# Mutating a minibinder against a putative pre-16S rRNA nuclease

The target is a putative pre-16S rRNA nuclease from bacteria, possibly a single domain of the protein. Its binding site centres on a loop and the flanking strands, with charged residues on nearby helices.

Target sequence: MGRSQSLIALDVGERRIGVAAADTGVRIAIPYDTIEVDGTEVQQVAEIVVREGAGVIVVGFPRNQQGEATAQSAYAEGFASKLEDIGKIVFQDESLTSVIAENRLKSRGKPYVKGDIDKEAAAIILQDYLEQHYAA

Starting minibinder, 73 residues: SREVRRLAEETLRRTIEIYAEAGIPEGALTRYERDQIEAGARFILKRPPKLAAEIVEEFLEAFEPLAIARANQ

Backbone model:
């Protein structure tokens, strides 16, 4: 009997934070929620992490086409530093996740809002992390 | 809750059907596949009702390519 672990992933933006969740027993990342950045976002994320019992917080780290850190990756690092006492922070390099996320939503043929893109992007980030670290 | 349990059972049943439609009958599922399908149902059981209802289709969409990939091995 292997022990599964809960994971939370964040797509950190200046206006919204996409949240995804996974359990290593199922190894499928699911869009969980989108949080508006209004001064309470760190507490809201911490509450999700504690409620889900997540041992690892996977934070997206966007890089430019040259593979370099950006202002957005610096923002994500700053946000993540506020969560260091809540759980283990790992960064997951990401590229084109918002484009891929929106294309997925379009292909489903259902209406969506921008916040849906954010949590779908978080799910892509988390799924990539799962495939790199928990592949069968 | 009764609703969340129903959603979890629905997801389990429909995932088995997805494998069967891909050519993998329930009796041919590996232990890993059975454990993964059951873990998905247990994941849904732990969610509040609003979230559980929202993620059933997400899980089924994720399992479909897994079943197809397995059938093509």
């Amino acid at each position: 009997m292997g022990r599964s672990q809960s994971l939370i992933a964040l797509d950190v933006g200046e206006r919204r934070i996409g949240v995804a969740a996974a359990d290593t027993g199922v190894r499928i990342a699911i869009p969980y929620d989108t949080i508006e950045v209004d001064g309470t976002e760190v507490q809201q994320v911490a509450e999700i992490v504690v409620r889900e019992g997540a041992g690892v917080i996977v934070v997206g780290f966007p890089r430019n086409q040259q593979g370099e850190a950006t202002a957005q990756s610096a923002y994500a690092e700053g946000f993540a530093s506020k969560l260091e006492d809540i759980g283990k922070i790992v960064f997951q390099d990401e590229s084109l996740t918002s484009v891929i996320a929106e294309n997925r939503l379009k292909s489903r043929g259902k209406p969506y809002v921008k916040g849906d893109i954010d949590k779908e992007a978080a799910a892509i980030i988390l799924q990539d992390y799962l495939e790199q670290h928990y592949a069968a | 809750s009764r609703e969340v349990r129903r959603l979890a059972e629905e997801t389990l049943r429909r995932t088995i059907e997805i494998y069967a439609e891909a050519g993998i009958p329930e009796g041919a599922l590996t232990r890993y596949e059975r454990d993964q399908i059951e873990a998905g149902a247990r994941f849904i059981l732990k969610r509040p009702p609003k979230l559980a209802a929202e993620i059933v289709e997400e899980f089924l969409e994720a399992f479909e390519p897994l079943a197809i990939a397995r059938a093509n091995q």

All structures and outcomes here are model predictions, and none is an experimental measurement.

At the start, the binder's second helix lies against the target from Ala21 to Arg27. Its third helix covers target Ile28, Ile30, Pro31 and Tyr32 and reaches Arg108. Each mutant is made from the incumbent, the best design so far, and is compared with it. Mutations carry forward only when their mutant becomes the incumbent.

## F43G/I55M

What happens with glycine at binder position 43 and methionine at 55? Predicted affinity falls steeply. In the starting design, binder Phe43 rests on target Ala21, Ala22 and Asp23, while binder Ile55 meets target Ile30. Glycine removes the ring and tends to loosen helices, and methionine is more flexible than isoleucine. Either could be responsible, but the mutant has no reliable bound structure to inspect.

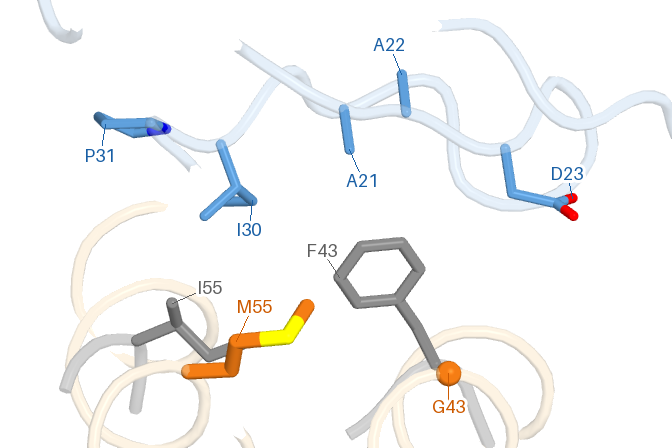
F43G/I55M is shown near target Ala21, Ala22, Asp23 and Ile30, with old side chains gray, new ones orange and target residues blue. Throughout, dashed lines are the polar contacts of just the one model drawn; the discussion ignores those that don't recur across predictions.

## Q36A/L51V

How does the binder fare with shorter side chains at 36 and 51? It is a much poorer predicted binder, and its position on the target becomes uncertain. Binder Gln36 hydrogen-bonds to the backbone of target Val26, which an alanine side chain cannot do. Binder Leu51 touches target Tyr32, which valine may struggle to reach.

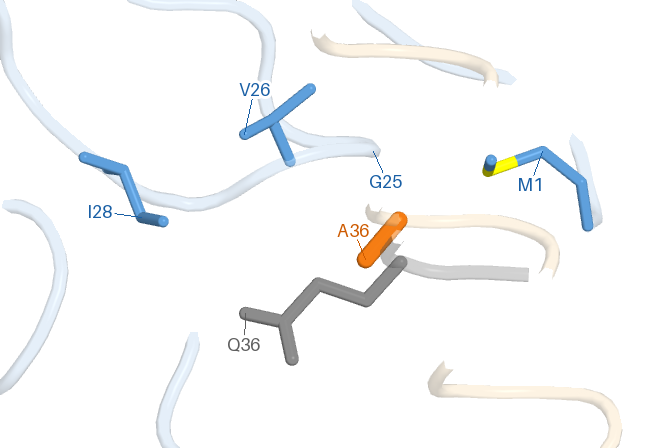
Q36A appears beside target Gly25, Val26 and Ile28.

## A39M

What does methionine do in place of binder Ala39? Computed binding goes down. Alanine sits against target Gly25 and Val26, where its small methyl group lets the helix approach the loop. No dependable complex emerges with methionine, so crowding is a plausible inference only.

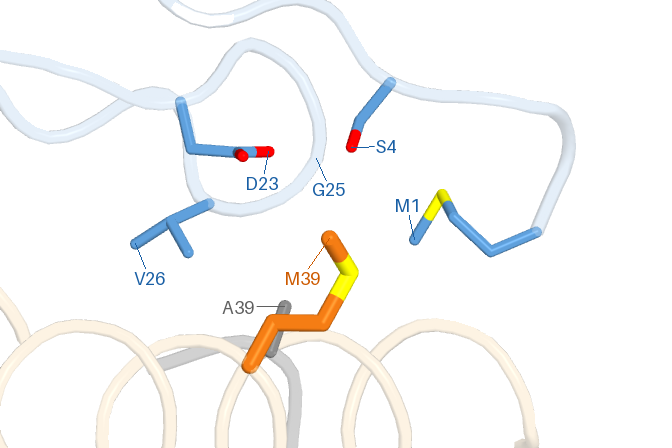
A39M is drawn with target Asp23, Gly25 and Val26.

## L66F

Does it matter if binder Leu66 becomes phenylalanine? The mutation is predicted to be harmful. Leu66 has no lasting contact with the target, and the mutant cannot be placed with confidence, so the contacts do not explain this result.

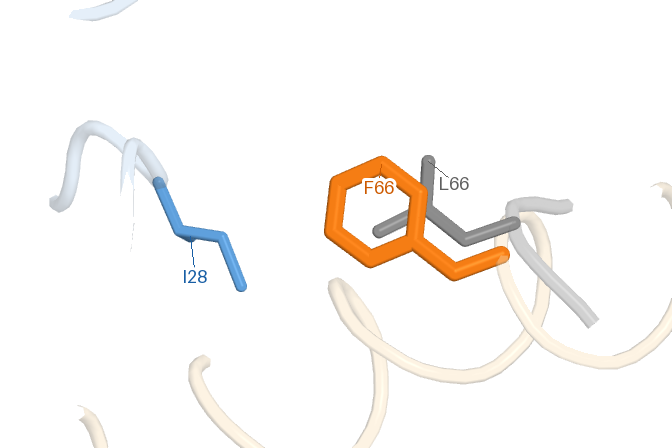
L66F is shown with target Ile28.

## I55F/F63Y

What follows from phenylalanine at binder position 55 and tyrosine at 63? The mutant is inferior by the score, with no clear binding mode. Binder Ile55 and Phe63 lie against target Ile30 and Ile28, respectively. A bulky ring at 55 or a polar hydroxyl at 63 may fit this nonpolar surface less well.

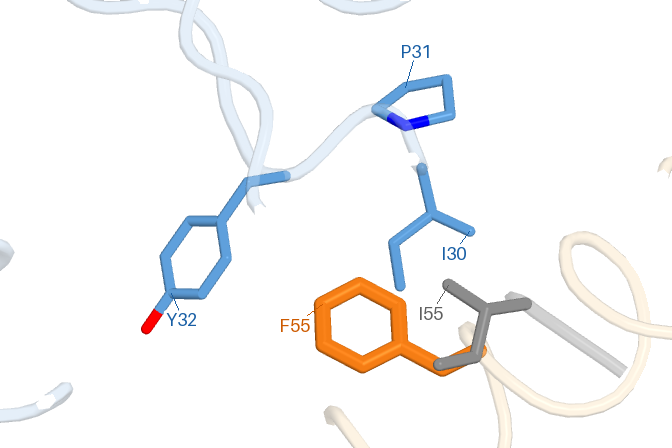
I55F appears near target Ile30, Pro31 and Tyr32.

## I55W

How does tryptophan alone compare with binder Ile55? Predicted affinity falls sharply. The original contact with target Ile30 joins compact aliphatic side chains, and the large indole probably does not fit the same space, although the mutant's placement is unreliable. A change at 55 is therefore enough by itself to upset the modelled interface.

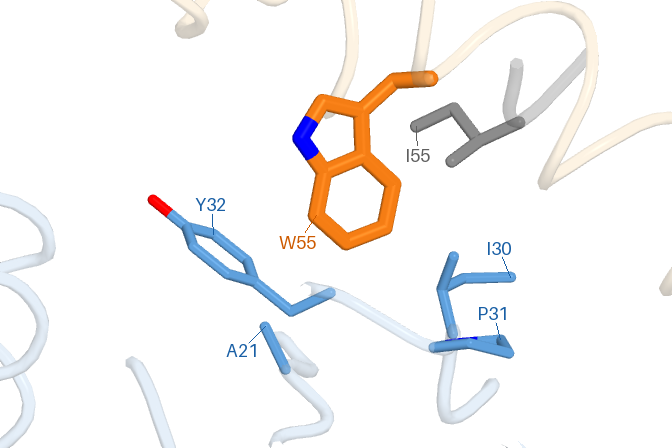
I55W is drawn among target Ala21, Ile30, Pro31 and Tyr32.

## A39Q/F63M

What if binder Ala39 becomes glutamine and Phe63 becomes methionine? Computed binding goes down a long way, leaving no trustworthy complex. Glutamine adds length and polarity where alanine meets target Gly25 and Val26, and methionine removes the flat ring from target Ile28. The result agrees with A39M, though either mutation could contribute.

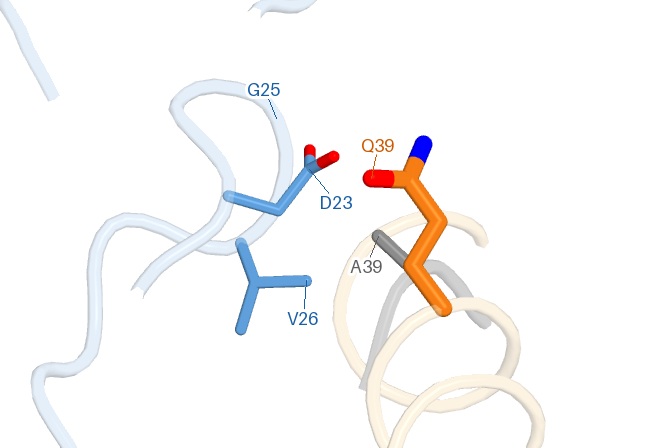
A39Q is shown beside target Asp23, Gly25 and Val26.

## E61H/F63M

And if F63M is paired with histidine at binder position 61? This pair is predicted to be very harmful. Binder Glu61 forms a salt bridge with target Arg108, which a mostly neutral histidine cannot reproduce. The ring against target Ile28 goes too, and the mutant's uncertain structure does not separate these losses.

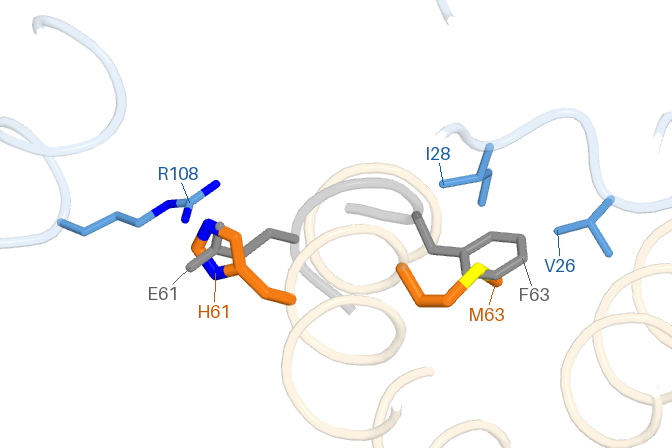
E61H/F63M appears with target Val26, Ile28 and Arg108.

## F43L/F63Y

What comes of exchanging binder Phe43 for leucine and Phe63 for tyrosine? The mutant is far inferior by the score and finds no settled position. Leucine may cover target Ala21 to Asp23 less fully, while tyrosine adds a polar group near target Ile28. Both mutants containing F63Y lose ground, but neither tests it alone.

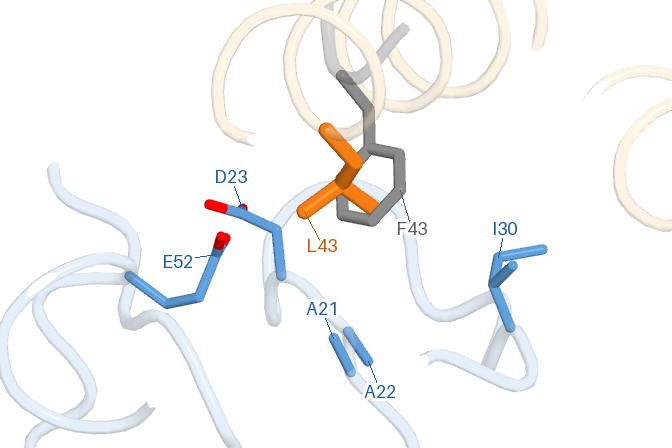
F43L is drawn near target Ala21, Ala22 and Asp23.

## A39V/R47Y

How do valine at binder position 39 and tyrosine at 47 perform? Predicted affinity falls greatly. Branched valine may crowd target Gly25 and Val26, and tyrosine lacks the charge behind the salt bridge from binder Arg47 to target Glu52. Without a credible bound structure, both explanations remain inferences.

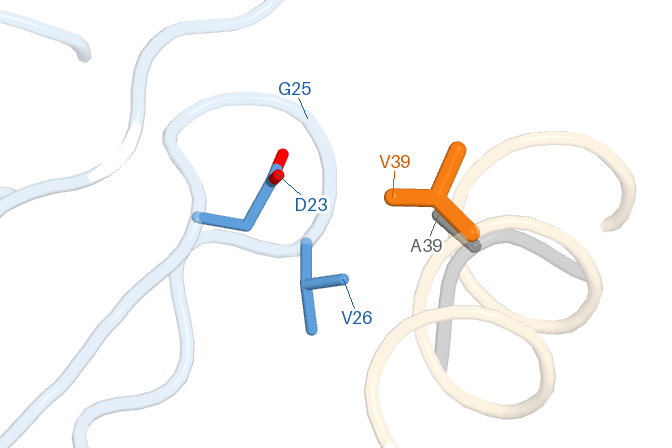
A39V appears next to target Asp23, Gly25 and Val26.

## A39G/L51R

What about glycine at binder position 39, together with arginine at 51? The result is a poorer predicted binder whose orientation is unclear. Glycine gives up the methyl group that touches target Gly25 and Val26, and arginine puts a charge where leucine meets target Tyr32. The pairing leaves open whether glycine alone is tolerated.

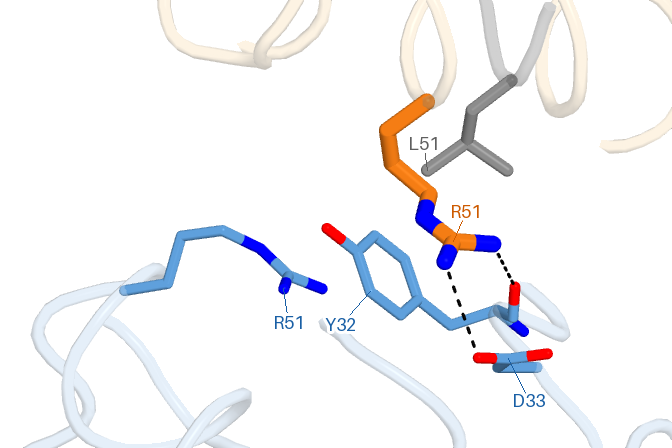
L51R is shown with target Tyr32, Asp33 and Arg51.

## Q36V/A39F

How does the second helix respond to valine at 36 and phenylalanine at 39? Computed binding goes down markedly, and no convincing complex forms. Valine's side chain cannot replace glutamine's hydrogen bond to the target Val26 backbone, and phenylalanine probably overfills alanine's space by target Gly25. The starting design is still the incumbent.

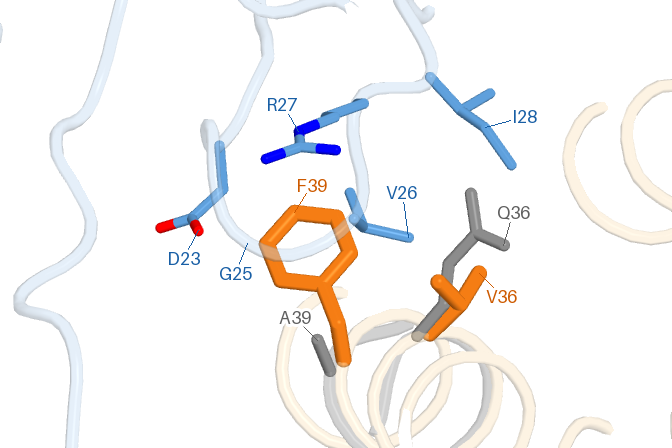
Q36V/A39F is overlaid on the earlier design's pose, beside target Gly25, Val26, Arg27 and Ile28.

## Q36R

What does arginine do in place of binder Gln36? Predicted affinity rises greatly, and this mutant becomes the incumbent. Arginine keeps glutamine's packing and backbone hydrogen bond at target Val26, and it also bonds to the backbone of target Arg27.

Backbone carbonyls exposed in a loop are natural partners for arginine's long side chain and its hydrogen-bond donors. The fuller hold on the loop apparently outweighs any repulsion from the nearby positive charge of target Arg27.

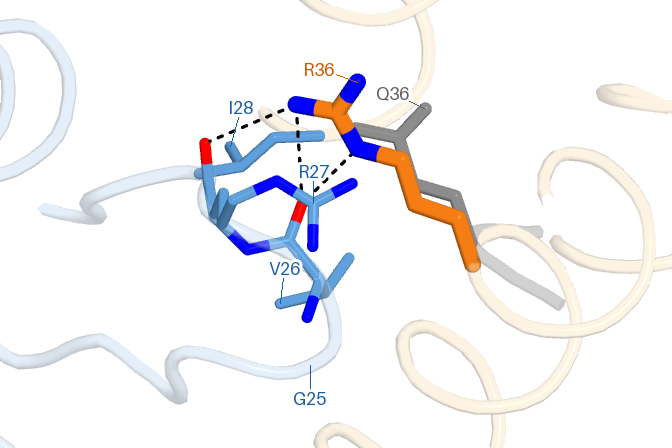
Q36R is drawn with target Gly25, Val26, Arg27 and Ile28.

## G40F/R47N

What happens when binder Gly40 becomes phenylalanine and Arg47 becomes asparagine? The mutant is far inferior to the Q36R incumbent by the score, with no reliable placement. Gly40 only grazes target Val26, yet there may be too little room for a ring. Asparagine, short and neutral, cannot keep the salt bridge to target Glu52.

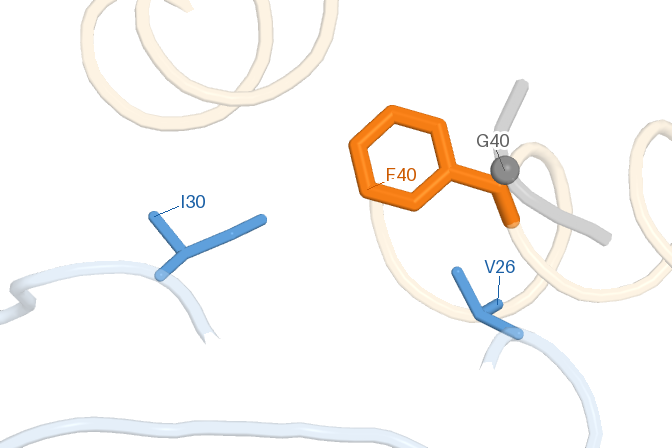
G40F appears near target Val26 and Ile30.

## Y32Q/R36H

How do glutamine at binder position 32 and histidine at 36 compare with the incumbent's residues? They are predicted to be strongly harmful together. Binder Tyr32 hydrogen-bonds to target Arg27 and lies against both it and Ala136, whereas glutamine merely brushes Ala136. Binder His36 still holds target Val26 but does not bond to the Arg27 backbone, and binder Ala39 loses touch with target Gly25. A looser grip on the loop is the likely cause.

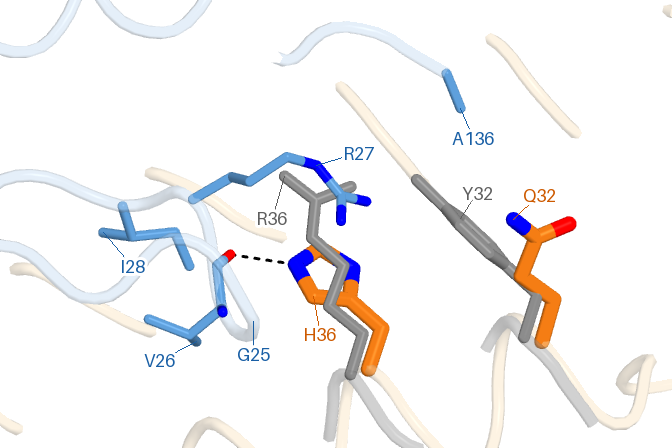
Y32Q/R36H is shown with target Gly25, Val26, Arg27 and Ala136.

## E58R/F59Y

What is the effect of reversing the charge at binder position 58 and adding a hydroxyl at 59? Computed binding goes up, and both mutations join Q36R in the incumbent.

Binder Glu58 pairs with target Arg108 but sits near the like charge of target Glu120. Arginine reverses this arrangement, forming a salt bridge with Glu120 and lying against Arg108 despite their shared charge. It also keeps contact with target Pro31 and reaches Ile30. Binder Tyr59 covers target Val26, Ile28 and Ile30, as phenylalanine does in the Q36R design, while binder Ala39 loses its Val26 contact. The contacts change most at 58, but neither mutation is tested alone.

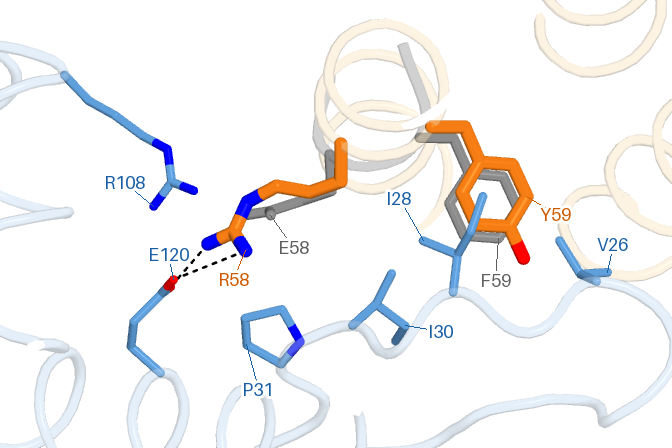
E58R/F59Y is drawn among target Val26, Ile28, Ile30, Pro31, Arg108 and Glu120.

## R58L/E61Y

What if binder Arg58 and Glu61 give way to uncharged leucine and tyrosine? Predicted affinity falls. Leucine retains only the contact with target Ile30, and tyrosine finds no steady partner. The salt bridges to target Glu120 and Arg108 disappear, suggesting that nonpolar contact does not make up for charge pairing here.

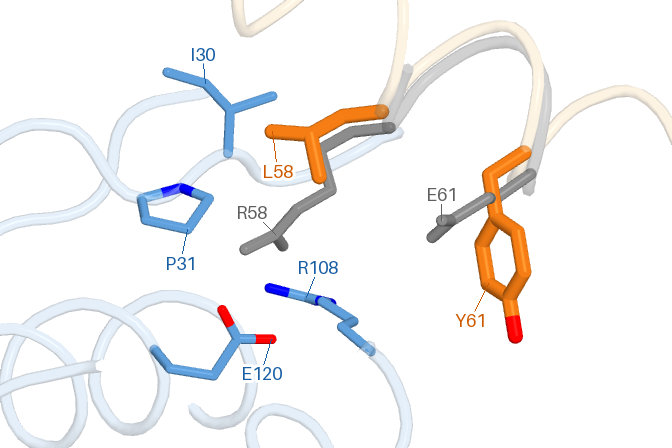
R58L/E61Y appears with target Ile30, Pro31, Arg108 and Glu120.

## Y32D/R47H

How does the design fare with aspartate at binder position 32 and histidine at 47? It is a better predicted binder and takes over as the incumbent. Binder Asp32 forms a salt bridge with target Arg27, replacing tyrosine's hydrogen bonds to Arg27 and the Ala135 backbone and its packing against Arg27 and Ala136. Binder His47 touches and hydrogen-bonds to target Glu52, in place of arginine's salt bridge.

Elsewhere, binder Lys46 gains a hydrogen bond to target Ser6, binder Glu57 gains a salt bridge with target Arg108, and binder Phe43 loses a contact with target Ile30. The benefit may come from either mutation or from these wider adjustments.

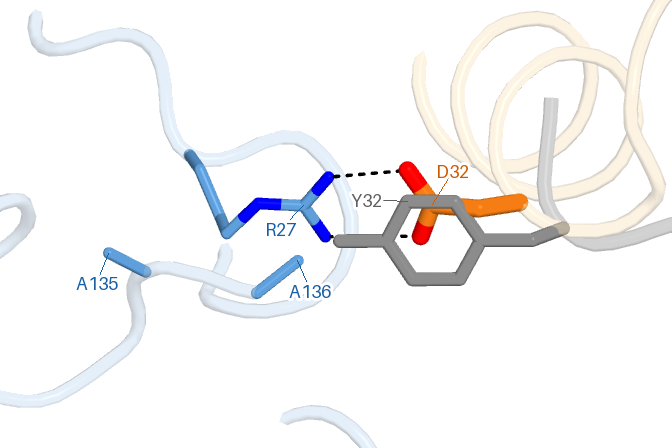
Y32D is shown near target Arg27, Ala135 and Ala136.

## D35V

Does valine in place of binder Asp35 make a difference? The mutation is predicted to be harmless, with computed binding about unchanged, and the incumbent stays. Neither side chain makes lasting contact with the target, which is consistent with this outcome.

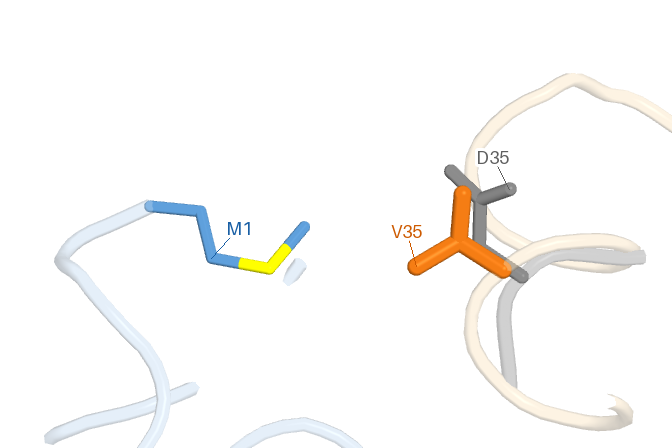
D35V is drawn with target Met1.

## The design with Y32D/Q36R/R47H/E58R/F59Y

Best design overall: SREVRRLAEETLRRTIEIYAEAGIPEGALTRDERDRIEAGARFILKHPPKLAAEIVERYLEAFEPLAIARANQ

This design is a far better predicted binder than the starting one, and its interface is modelled with confidence.

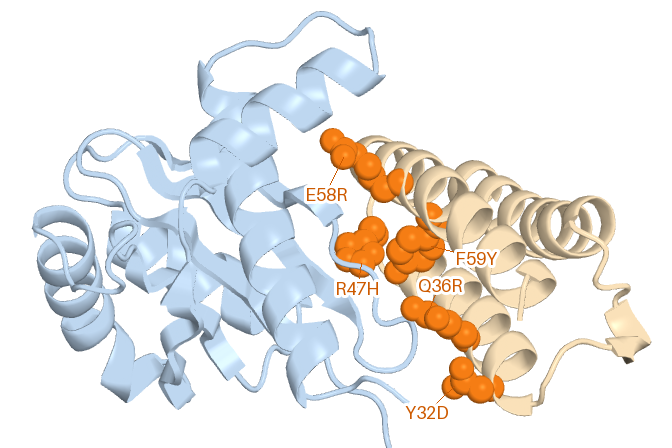
The whole final complex is shown with the target pale blue, the binder pale orange and the side chains that differ from the start as orange spheres.

## What this target wants from a binder

At the target's loop, the predictions favor a long hydrogen-bond donor. Binder Arg36 reaches the backbone of target Val26 and Arg27, and it provides the only gain traced to a single mutation. Nearby, the best design places acidic Asp32 against target Arg27 and small Ala39 against target Gly25.

Across the centre, the predictions favor closely fitted hydrophobic side chains. Binder Phe43 lies on target Ala22 and Asp23, and aliphatic binder Leu51 and Ile55 meet target Tyr32 and Ile30, respectively. Binder Tyr59 spans target Val26, Ile28 and Ile30, while binder Ala62 and Phe63 also cover Ile28.

At the edges, the favored design offers complementary polar groups. Binder Arg58 pairs with target Glu120, and binder Glu57 and Glu61 pair with target Arg108, with Glu57 also reaching target Lys110. Binder Lys46 and His47 hydrogen-bond to target Ser6 and Glu52, respectively.

The clearest binder changes to avoid are methionine at 39, tryptophan at 55 and phenylalanine at 66, each of which lowers predicted affinity alone. Paired mutations argue more tentatively against bulk at 40, shorter side chains at 36, replacing Phe43, Leu51 or Phe63, and removing the charges at 58 and 61.